# Tuning a minibinder against the Heterodera protein G7E05

The target is G7E05, a putative gland protein from the cyst nematode Heterodera. Its binding site is a largely hydrophobic surface assembled from strands, loops and helical segments.

Target sequence: MYKFLFFPHFCILIKAISGLHCWNSNMILLSEMPEKGSVTVHQCPSGHQCVTANCWLGVGNYIVQKCVPDQPGARNYCKDFNNICQMGFFGMPIHCSSCKGDLCNEARN

Starting binder sequence: WSIKKIITLLLKFYNFLKNYLKKFVKDDDDDDKEKKKENGKLSKEKQKIFEDFIDDIDRFLKKNDGNFTPSVMKEILQLQADFIDKLLA

The two are predicted to dock like this:
Amino acid sequence: MYKFLFFPHFCILIKAISGLHCWNSNMILLSEMPEKGSVTVHQCPSGHQCVTANCWLGVGNYIVQKCVPDQPGARNYCKDFNNICQMGFFGMPIHCSSCKGDLCNEARN
Amino acid sequence: WSIKKIITLLLKFYNFLKNYLKKFVKDDDDDDKEKKKENGKLSKEKQKIFEDFIDDIDRFLKKNDGNFTPSVMKEILQLQADFIDKLLA
Repeated sequence: MYKFLFFPHFCILIKAISGLHCWNSNMILLSEMPEKGSVTVHQCPSGHQCVTANCWLGVGNYIVQKCVPDQPGARNYCKDFNNICQMGFFGMPIHCSSCKGDLCNEARN
Repeated sequence: WSIKKIITLLLKFYNFLKNYLKKFVKDDDDDDKEKKKENGKLSKEKQKIFEDFIDDIDRFLKKNDGNFTPSVMKEILQLQADFIDKLLA
């Protein structure tokens, strides 16, 4: 009767197959006419985590949500995003962070 | 945030980029890494991205002589977003 005791192994296998999921977007949001951005769900490759980034560009925001490589990759992404965003009075960095939970990378204002 | 302030910031960035690129247009030595603290590793690909964005701003300002509709504002925001995206690639 060991065949019915494989239930925990089967659940572990299903979880490994599904992998980490992140919100995926490249949205522009006008300040004067806010609209819902188009956001999808993306299954990340192994060794990846989620990021959410936001740069204020004067007329609106640029928001990125995606899979990025694990640390230091996620830290380097946020460093580069924020540096480009604030370069030469181009914009103001609002937020950039990473996380390892399913759909953990909601857009931040 | 007024449209005049947005245009002012866009012009400040335009001038910043032009001045920043003067340092690299005269430099033929690809191994020259001596004193570029702000962005010491500027590849030819990134130089082109900067130059193309300068051209985009210039065309935007000429095309939009005082007529700032929501579609025009979306256009400039998209150009700015594309610029960030290209530099992160």

The 89-residue binder starts with helix 3 lying across target residues including Ile28, Leu57, Val59 and Tyr62, while helices 1 and 2 reach target Met87 and Phe90. All structures and binding effects described here are computed predictions, with none measured in a laboratory.

Every mutation is in the binder. Each mutant is built from and compared with the best design so far, called the template, and its mutations carry forward only if it becomes the new template.

## 1. Leu77 to Ile

Binder Leu77, in helix 3, nestles among target Ile28, Leu30, Leu57, Val59 and Gly60. What happens when it becomes its isomer, isoleucine?

Prediction: The mutation is expected to hurt. Ile77 keeps these partners except Leu30, and binder Pro70, Lys74 and Ile76 also lose contacts. Isoleucine branches closer to the backbone, which may fit less well in this pose.

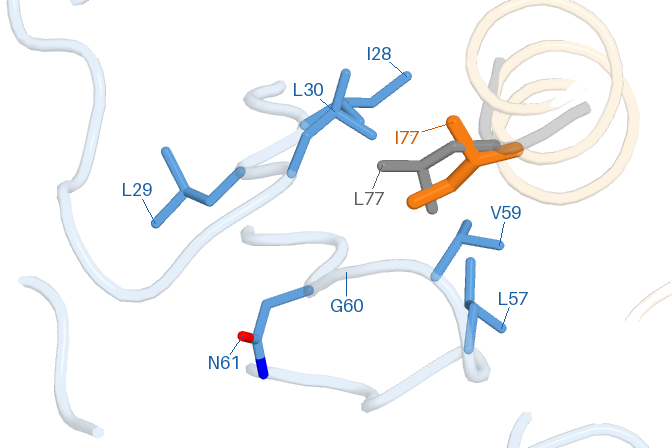
Leu77 to Ile, with the old side chain gray, the new one orange, and target residues including Ile28, Leu30, Leu57 and Val59 blue. Only one of the repeated predictions is pictured each time, with dashes for its possible hydrogen bonds; the text follows the consensus of the predictions, so the two can differ.

## 2. Leu77 to Tyr, Gln80 to Trp and Leu88 to Trp

Along helix 3, Leu77 fills its hydrophobic patch, Gln80 touches target Phe90 and hydrogen-bonds to the backbone of target Leu57, and Leu88 meets target Tyr77, Asp80, Phe81 and Ile84. How do aromatic replacements fare?

Prediction: Predicted binding is far weaker, and no reliable binding pose emerges. The rings may crowd the interface, although no single mutation can be blamed.

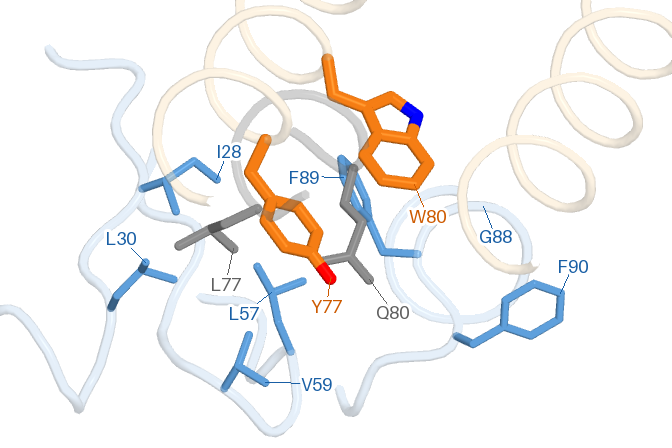
Leu77 to Tyr and Gln80 to Trp, near target Ile28, Leu30, Leu57 and Phe90.

## 3. Leu77 to Gln

Binder Leu77 lies against aliphatic side chains such as target Ile28 and Leu57. What does a polar glutamine do here?

Prediction: The change is predicted to be strongly deleterious, leaving the binder's placement uncertain. A likely cost is stripping water from an amide in a mostly nonpolar patch.

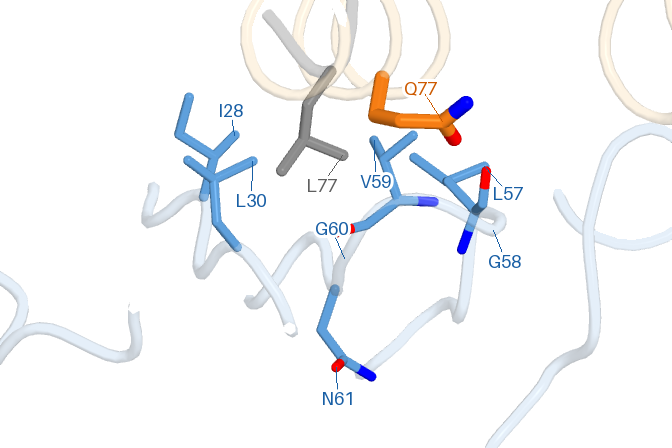
Leu77 to Gln, laid onto the template's pose beside target Ile28, Leu30, Leu57 and Val59.

## 4. Gln78 to Ile

Gln78, also in binder helix 3, rests on target Ile28. What if it becomes hydrophobic like its partner?

Prediction: Predicted affinity decreases. Ile78 still touches target Ile28, but binder Lys74 trades that residue for target Leu30, and binder Phe53 and Pro70 lose their contacts. The added hydrophobicity apparently cannot offset these disturbances.

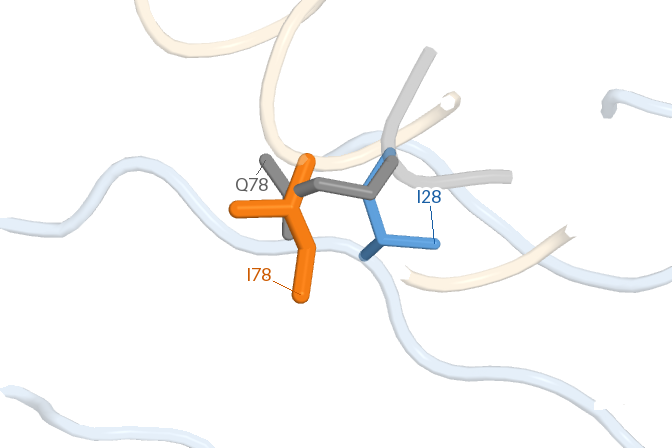
Gln78 to Ile, beside target Ile28.

## 5. Phe53 to Leu

From helix 2, binder Phe53 reaches target Phe90. What follows from exchanging its ring for leucine?

Prediction: This is expected to hurt badly, and the complex has no dependable pose. The ring may be needed to reach the target or to support the binder's own helical bundle.

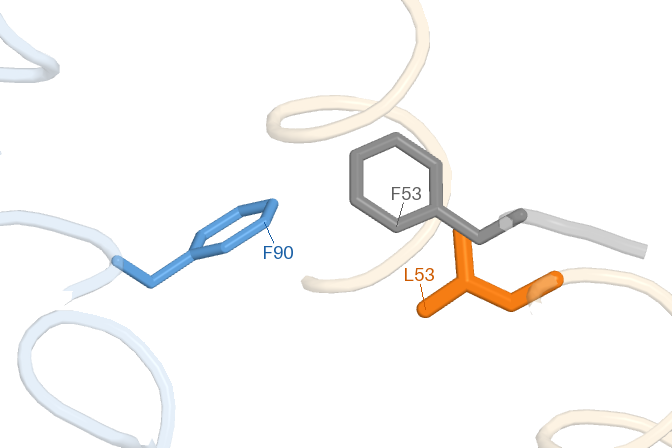
Phe53 to Leu, beside target Phe90.

## 6. Phe13 to Tyr

Binder Phe13, in helix 1, sits against target Met87 and Phe90. Does adding a hydroxyl group matter?

Prediction: Modelled affinity falls sharply, with no well-defined arrangement of the two proteins. The hydroxyl plausibly lands where it has neither room nor a hydrogen-bond partner.

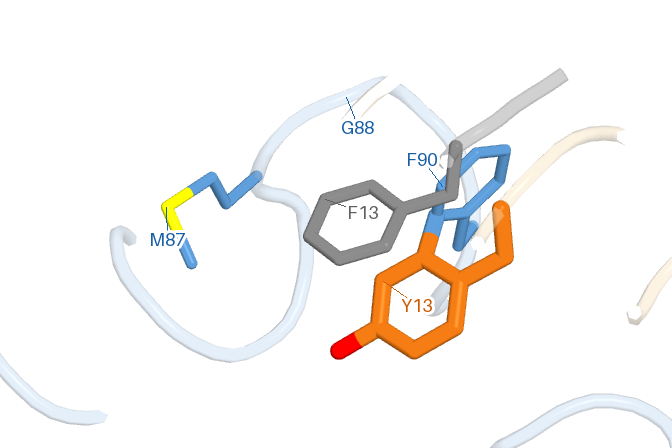
Phe13 to Tyr, near target Met87, Gly88 and Phe90.

## 7. Pro70 to Ser

Binder Pro70 touches target Met33 from the beginning of helix 3. How does a small, polar serine compare?

Prediction: Predicted binding is weaker. Ser70 only grazes target Leu30, while binder Phe16, Ile76 and Leu77 lose their respective contacts with target Met87, Val59 and Leu30. Proline's rigid ring may help seat this end of the helix.

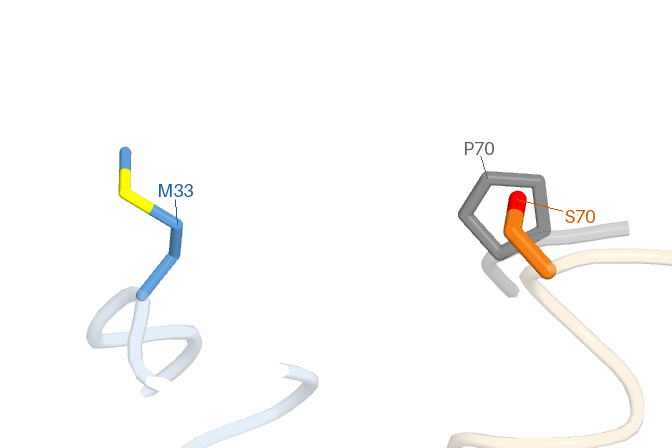
Pro70 to Ser, beside target Met33.

## 8. Leu87 to Met

Near the end of helix 3, binder Leu87 leans on target Ile84. What does the longer, more flexible methionine bring?

Prediction: The mutation is predicted to be highly deleterious, and the binder cannot be placed with confidence. The original contact does not explain so large an effect from a conservative change.

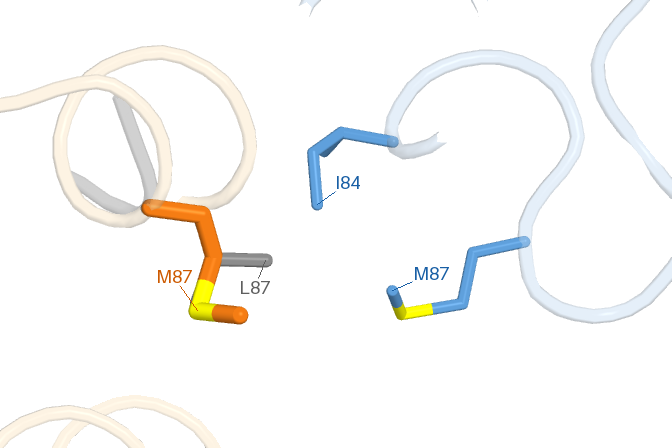
Leu87 to Met, near target Ile84 and Met87.

## 9. Ala81 to Leu, Ile84 to Val and Leu88 to Phe

In helix 3, Ala81 faces target Tyr62, and Leu88 lies on the target helix around Phe81. Binder Ile84 touches target Cys55, Leu57, Tyr62, Phe81, Ile84 and Phe90. What if all three change size but stay nonpolar?

Prediction: Expected affinity drops steeply, and no credible pose results. Extra bulk at binder position 81 or 88 could push the helix away, but the individual effects cannot be separated.

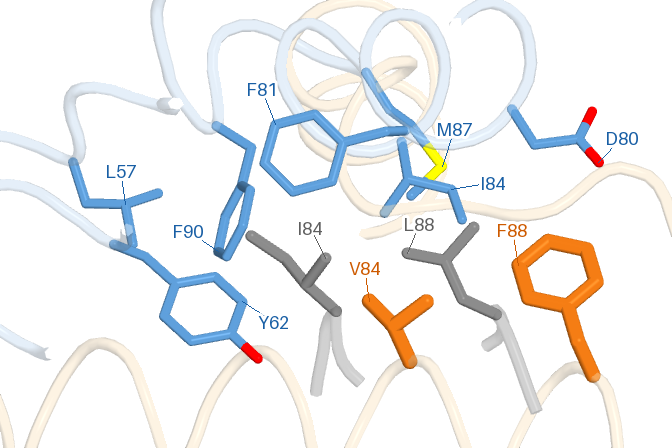
Ile84 to Val and Leu88 to Phe, laid onto the template's pose near target Tyr62, Phe81 and Ile84.

## 10. Leu77 to Asn

Asparagine roughly resembles leucine in shape but ends in an amide. How does it fare in place of binder Leu77, among target Ile28, Leu30 and Val59?

Prediction: Binding is predicted to be much weaker, with the pose unresolved. Together with the glutamine result, this suggests that the patch needs a nonpolar partner.

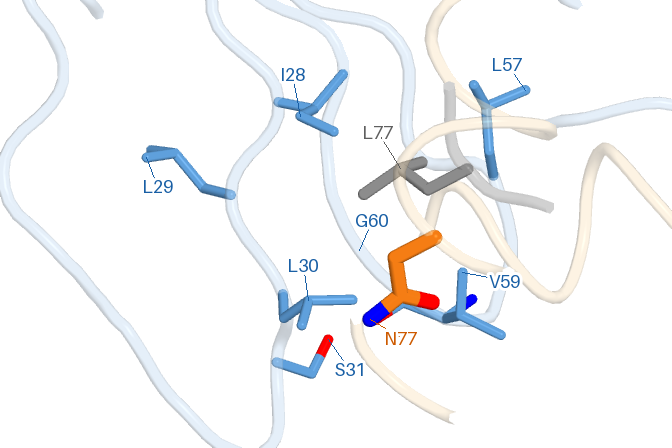
Leu77 to Asn, laid onto the template's pose near target Ile28, Leu30, Leu57 and Val59.

## 11. Phe13 to Glu, Gln78 to Met and Phe83 to Glu

Binder Phe13 in helix 1 and Phe83 in helix 3 both contact target Met87 and Phe90, while binder Gln78 meets target Ile28. What comes of introducing two acids and a methionine?

Prediction: The combination is expected to hurt severely and yields no trustworthy pose. Placing negative charges against a hydrophobic surface is a plausible cause, though no mutation is tested alone.

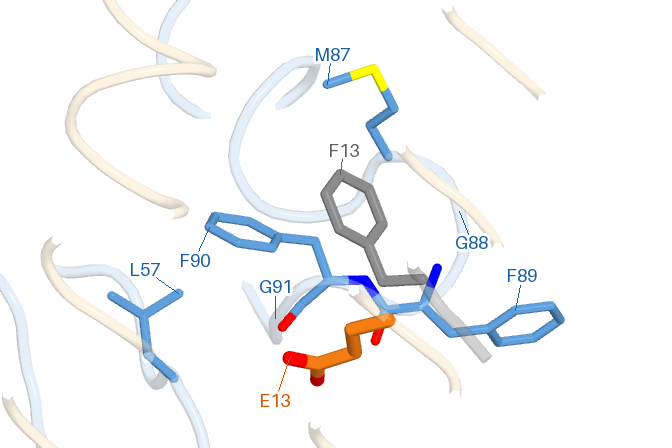
Phe13 to Glu, laid onto the template's pose near target Met87, Phe89 and Phe90.

## 12. Phe13 to Tyr, Ile76 to Tyr and Leu77 to Val

Binder Phe13 touches target Met87 and Phe90, and the helix 3 neighbours Ile76 and Leu77 share target Val59. How does the interface respond to two tyrosines and a shorter side chain?

Prediction: Predicted affinity decreases greatly, and the binding geometry is uncertain. Phe13 to Tyr is very damaging by itself and may suffice to explain this, so we learn little about the other mutations.

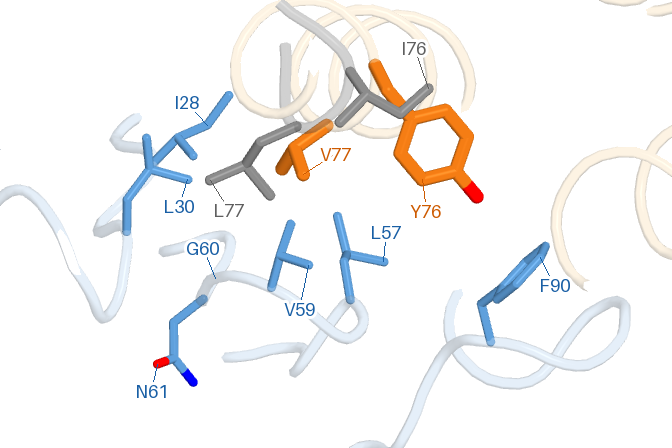
Leu77 to Val and Ile76 to Tyr, near target Ile28, Leu57, Val59 and Phe90.

## 13. Met73 to Ile

Binder Met73, early in helix 3, lies against target Val59. What happens with a shorter, branched isoleucine?

Prediction: The mutation is predicted to be beneficial, and this mutant becomes the template. Ile73 has no lasting target contact, but the pose shifts. Binder Phe13 moves from target Met87 and Phe90 to Phe89, and binder Phe50 leaves target Met87. Binder Lys12 and Lys74 gain target Phe90 and Leu30, respectively. The benefit probably comes from this reseating.

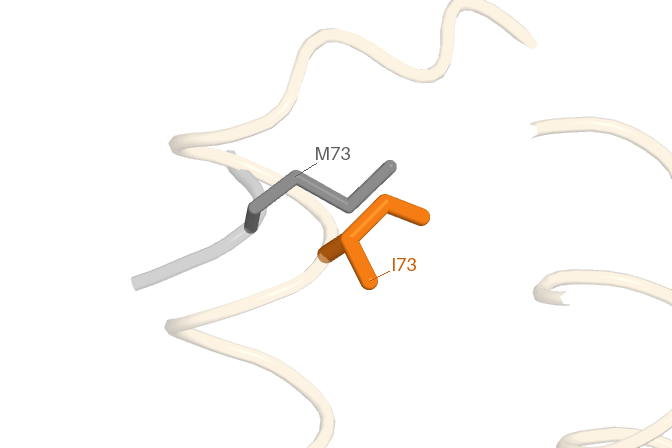
Met73 to Ile, with the earlier binder laid onto the mutant's pose and no target residue close enough to draw.

## 14. Gln78 to Glu

In the new template, binder Gln78 touches target Ile28 and hydrogen-bonds to the backbone of target Asn26 and Ile28. What if its amide becomes a carboxylate?

Prediction: Computed binding is far weaker. Glu78 still touches target Ile28, but the hydrogen bonds vanish. Binder Lys74 also loses target Glu35, and binder Asp82 loses its hydrogen bond to target Asn26. A carboxylate cannot donate hydrogen bonds, and its negative charge may be unwelcome near backbone carbonyls.

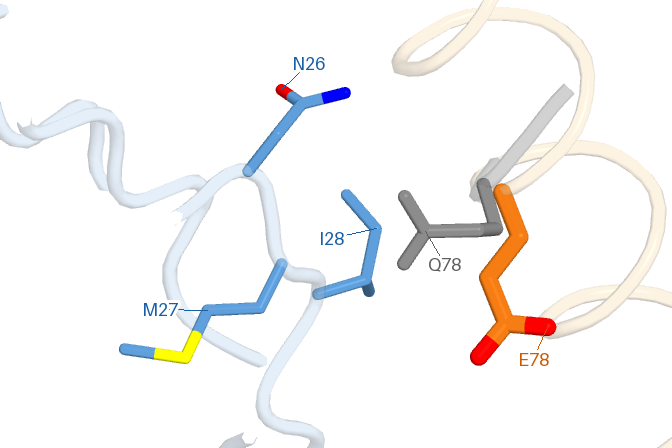
Gln78 to Glu, beside target Asn26, Met27 and Ile28.

## 15. Phe16 to Met

Binder Phe16, in helix 1, covers target Met87 and Gly88. How does a flexible chain compare with the ring?

Prediction: Predicted affinity increases, so Met16 joins Ile73 in the template. Met16 itself makes no persistent target contact. Binder Leu10 gains target Phe90, binder Ile84 gains target Phe89, and binder Gln80 hydrogen-bonds to the backbone of target Gly88, while binder Lys12, Phe13 and Leu77 give up contacts. Removing the ring may let the surfaces settle together differently.

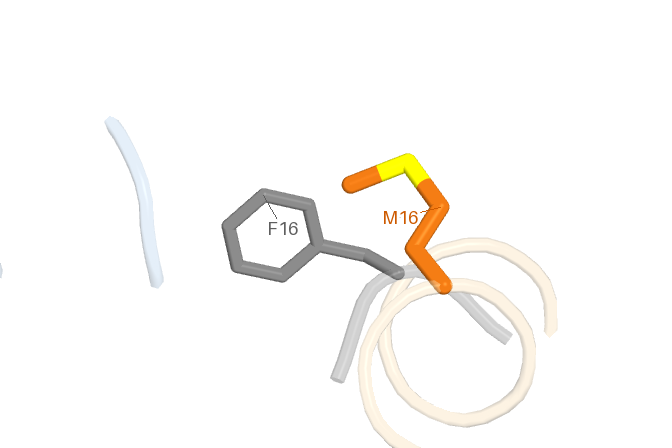
Phe16 to Met, with the earlier binder laid onto the mutant's pose and no target residue near enough to show.

## 16. Leu17 to Ala, Gln78 to Lys and Ile84 to Val

Leu17, in binder helix 1, has no regular target partner. In helix 3, Gln78 bonds to the target backbone at Asn26 and Ile28, and binder Ile84 touches target Ile84 and Phe89. What results from trimming two side chains and adding a positive charge?

Prediction: Together the mutations are expected to help, and all three enter the template. The pose shifts again. Val84 keeps its predecessor's partners and adds target Tyr62, while Ala17 and Lys78 make no stable target contact.

Binder Ile6, Leu9 and Lys12 pick up target Leu30, Leu57 and Phe90, respectively. Meanwhile binder Leu9 and Leu10 leave target Phe90, and binder Lys74 leaves target Ile28. The new fit seems to outweigh the lost hydrogen bonds, but no single mutation can take the credit.

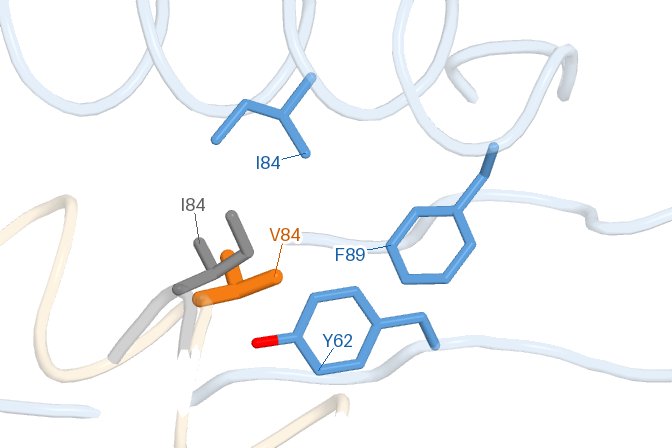
Ile84 to Val, among target Tyr62, Ile84 and Phe89.

## 17. Leu77 to Val

Binder Leu77 now touches just target Ile28 and Leu30. What does shortening it do in this setting?

Prediction: The mutation is predicted to be roughly neutral, and the template keeps leucine. Val77 reaches the same partners. Compared with the earlier isoleucine result, this suggests that exact shape matters less here in the shifted pose.

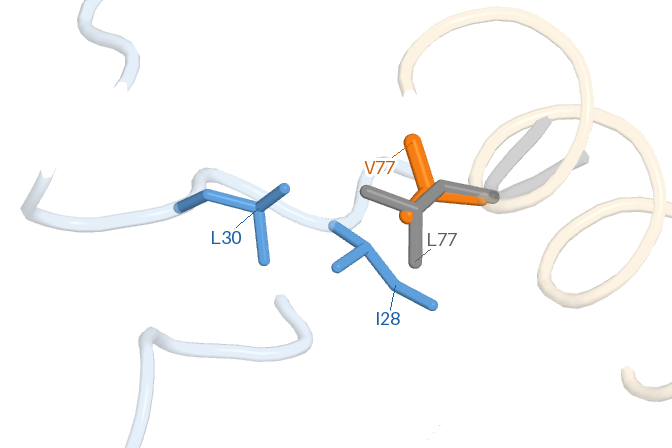
Leu77 to Val, beside target Ile28 and Leu30.

## 18. Asp55 to Lys

Binder Asp55, in helix 2, has no consistent contact with the target. What is the effect of reversing its charge?

Prediction: Predicted binding is essentially unchanged, and the template stays as it is. Lys55 also finds no lasting target partner, which probably explains the indifference.

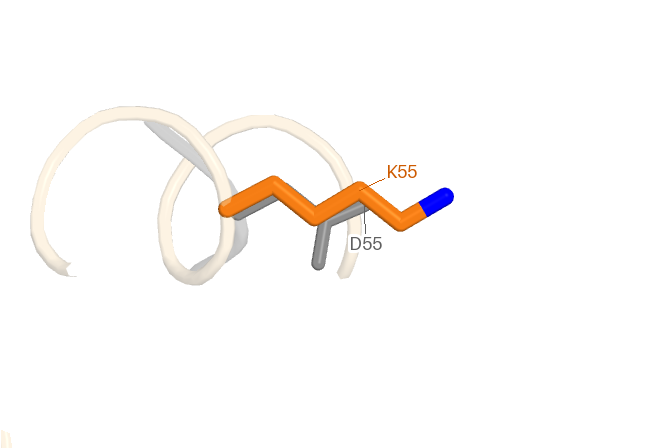
Asp55 to Lys, with no target residue close enough to draw.

## 19. Asp85 to Arg

Binder Asp85, in helix 3, touches target Asn26 and forms a salt bridge with target Lys66. What does charge reversal do here?

Prediction: It is expected to hurt greatly, so aspartate stays. Arg85 still touches target Asn26, but the salt bridge is gone, and binder Ala81 loses its packing and backbone hydrogen bond with target Tyr62. Repulsion from the target's lysine probably displaces this part of the helix.

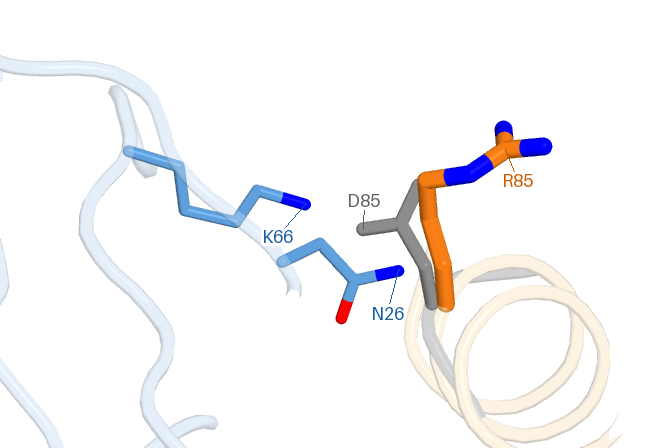
Asp85 to Arg, beside target Asn26 and Lys66.

## What this target wants from a binder

The best design is mutant 16, which carries Phe16 to Met, Leu17 to Ala, Met73 to Ile, Gln78 to Lys and Ile84 to Val. Its predicted binding is far stronger than that of the starting design, and its interface is modelled with confidence.

Final binder sequence: WSIKKIITLLLKFYNMAKNYLKKFVKDDDDDDKEKKKENGKLSKEKQKIFEDFIDDIDRFLKKNDGNFTPSVIKEILKLQADFVDKLLA

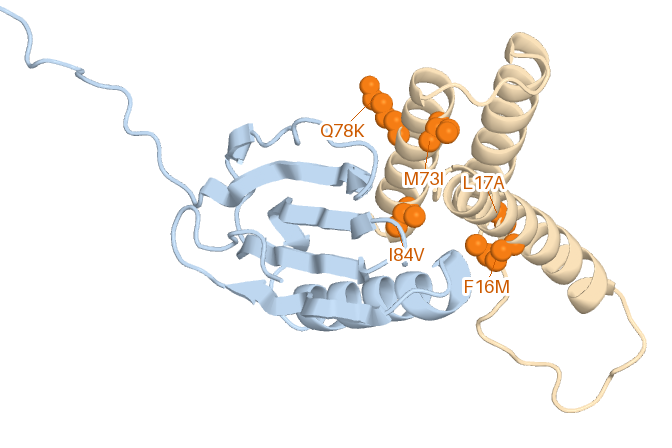
The whole final complex, with the target pale blue, the binder pale orange and the side chains that differ from the start as orange spheres.

The predictions favor a nonpolar stripe along binder helix 3. Leucine or valine at position 77 meets target Ile28 and Leu30, and a small Ala81 fits against target Asn26, Ile28 and Tyr62. Binder Val84 touches target Tyr62, Ile84 and Phe89, and binder Leu88 rests on the target helix around Phe81. Polar contacts complete this face: binder Lys74 pairs with target Glu35, binder Asp85 pairs with target Lys66, and the backbone of binder Ala81 hydrogen-bonds to target Asn26 and Tyr62.

Helix 1 supplies further packing, with aliphatic Ile6 and Leu9 covering target Leu30, Leu57 and Val59, and its Lys12 and Phe13 covering target Gly88 to Phe90. Binder Met16 and Ile73, which appear at first to help indirectly, end up touching target Gly88 and Met33, respectively.

The predictions disfavor arginine at binder position 85 and, in the intermediate pose, glutamate at 78. In the starting pose, they also disfavor polar side chains at binder position 77, tyrosine at 13, leucine at 53, serine at 70, isoleucine at 77 or 78, and methionine at 87. Such preferences deserve a fresh test whenever the pose moves, because the same position may then face different neighbours.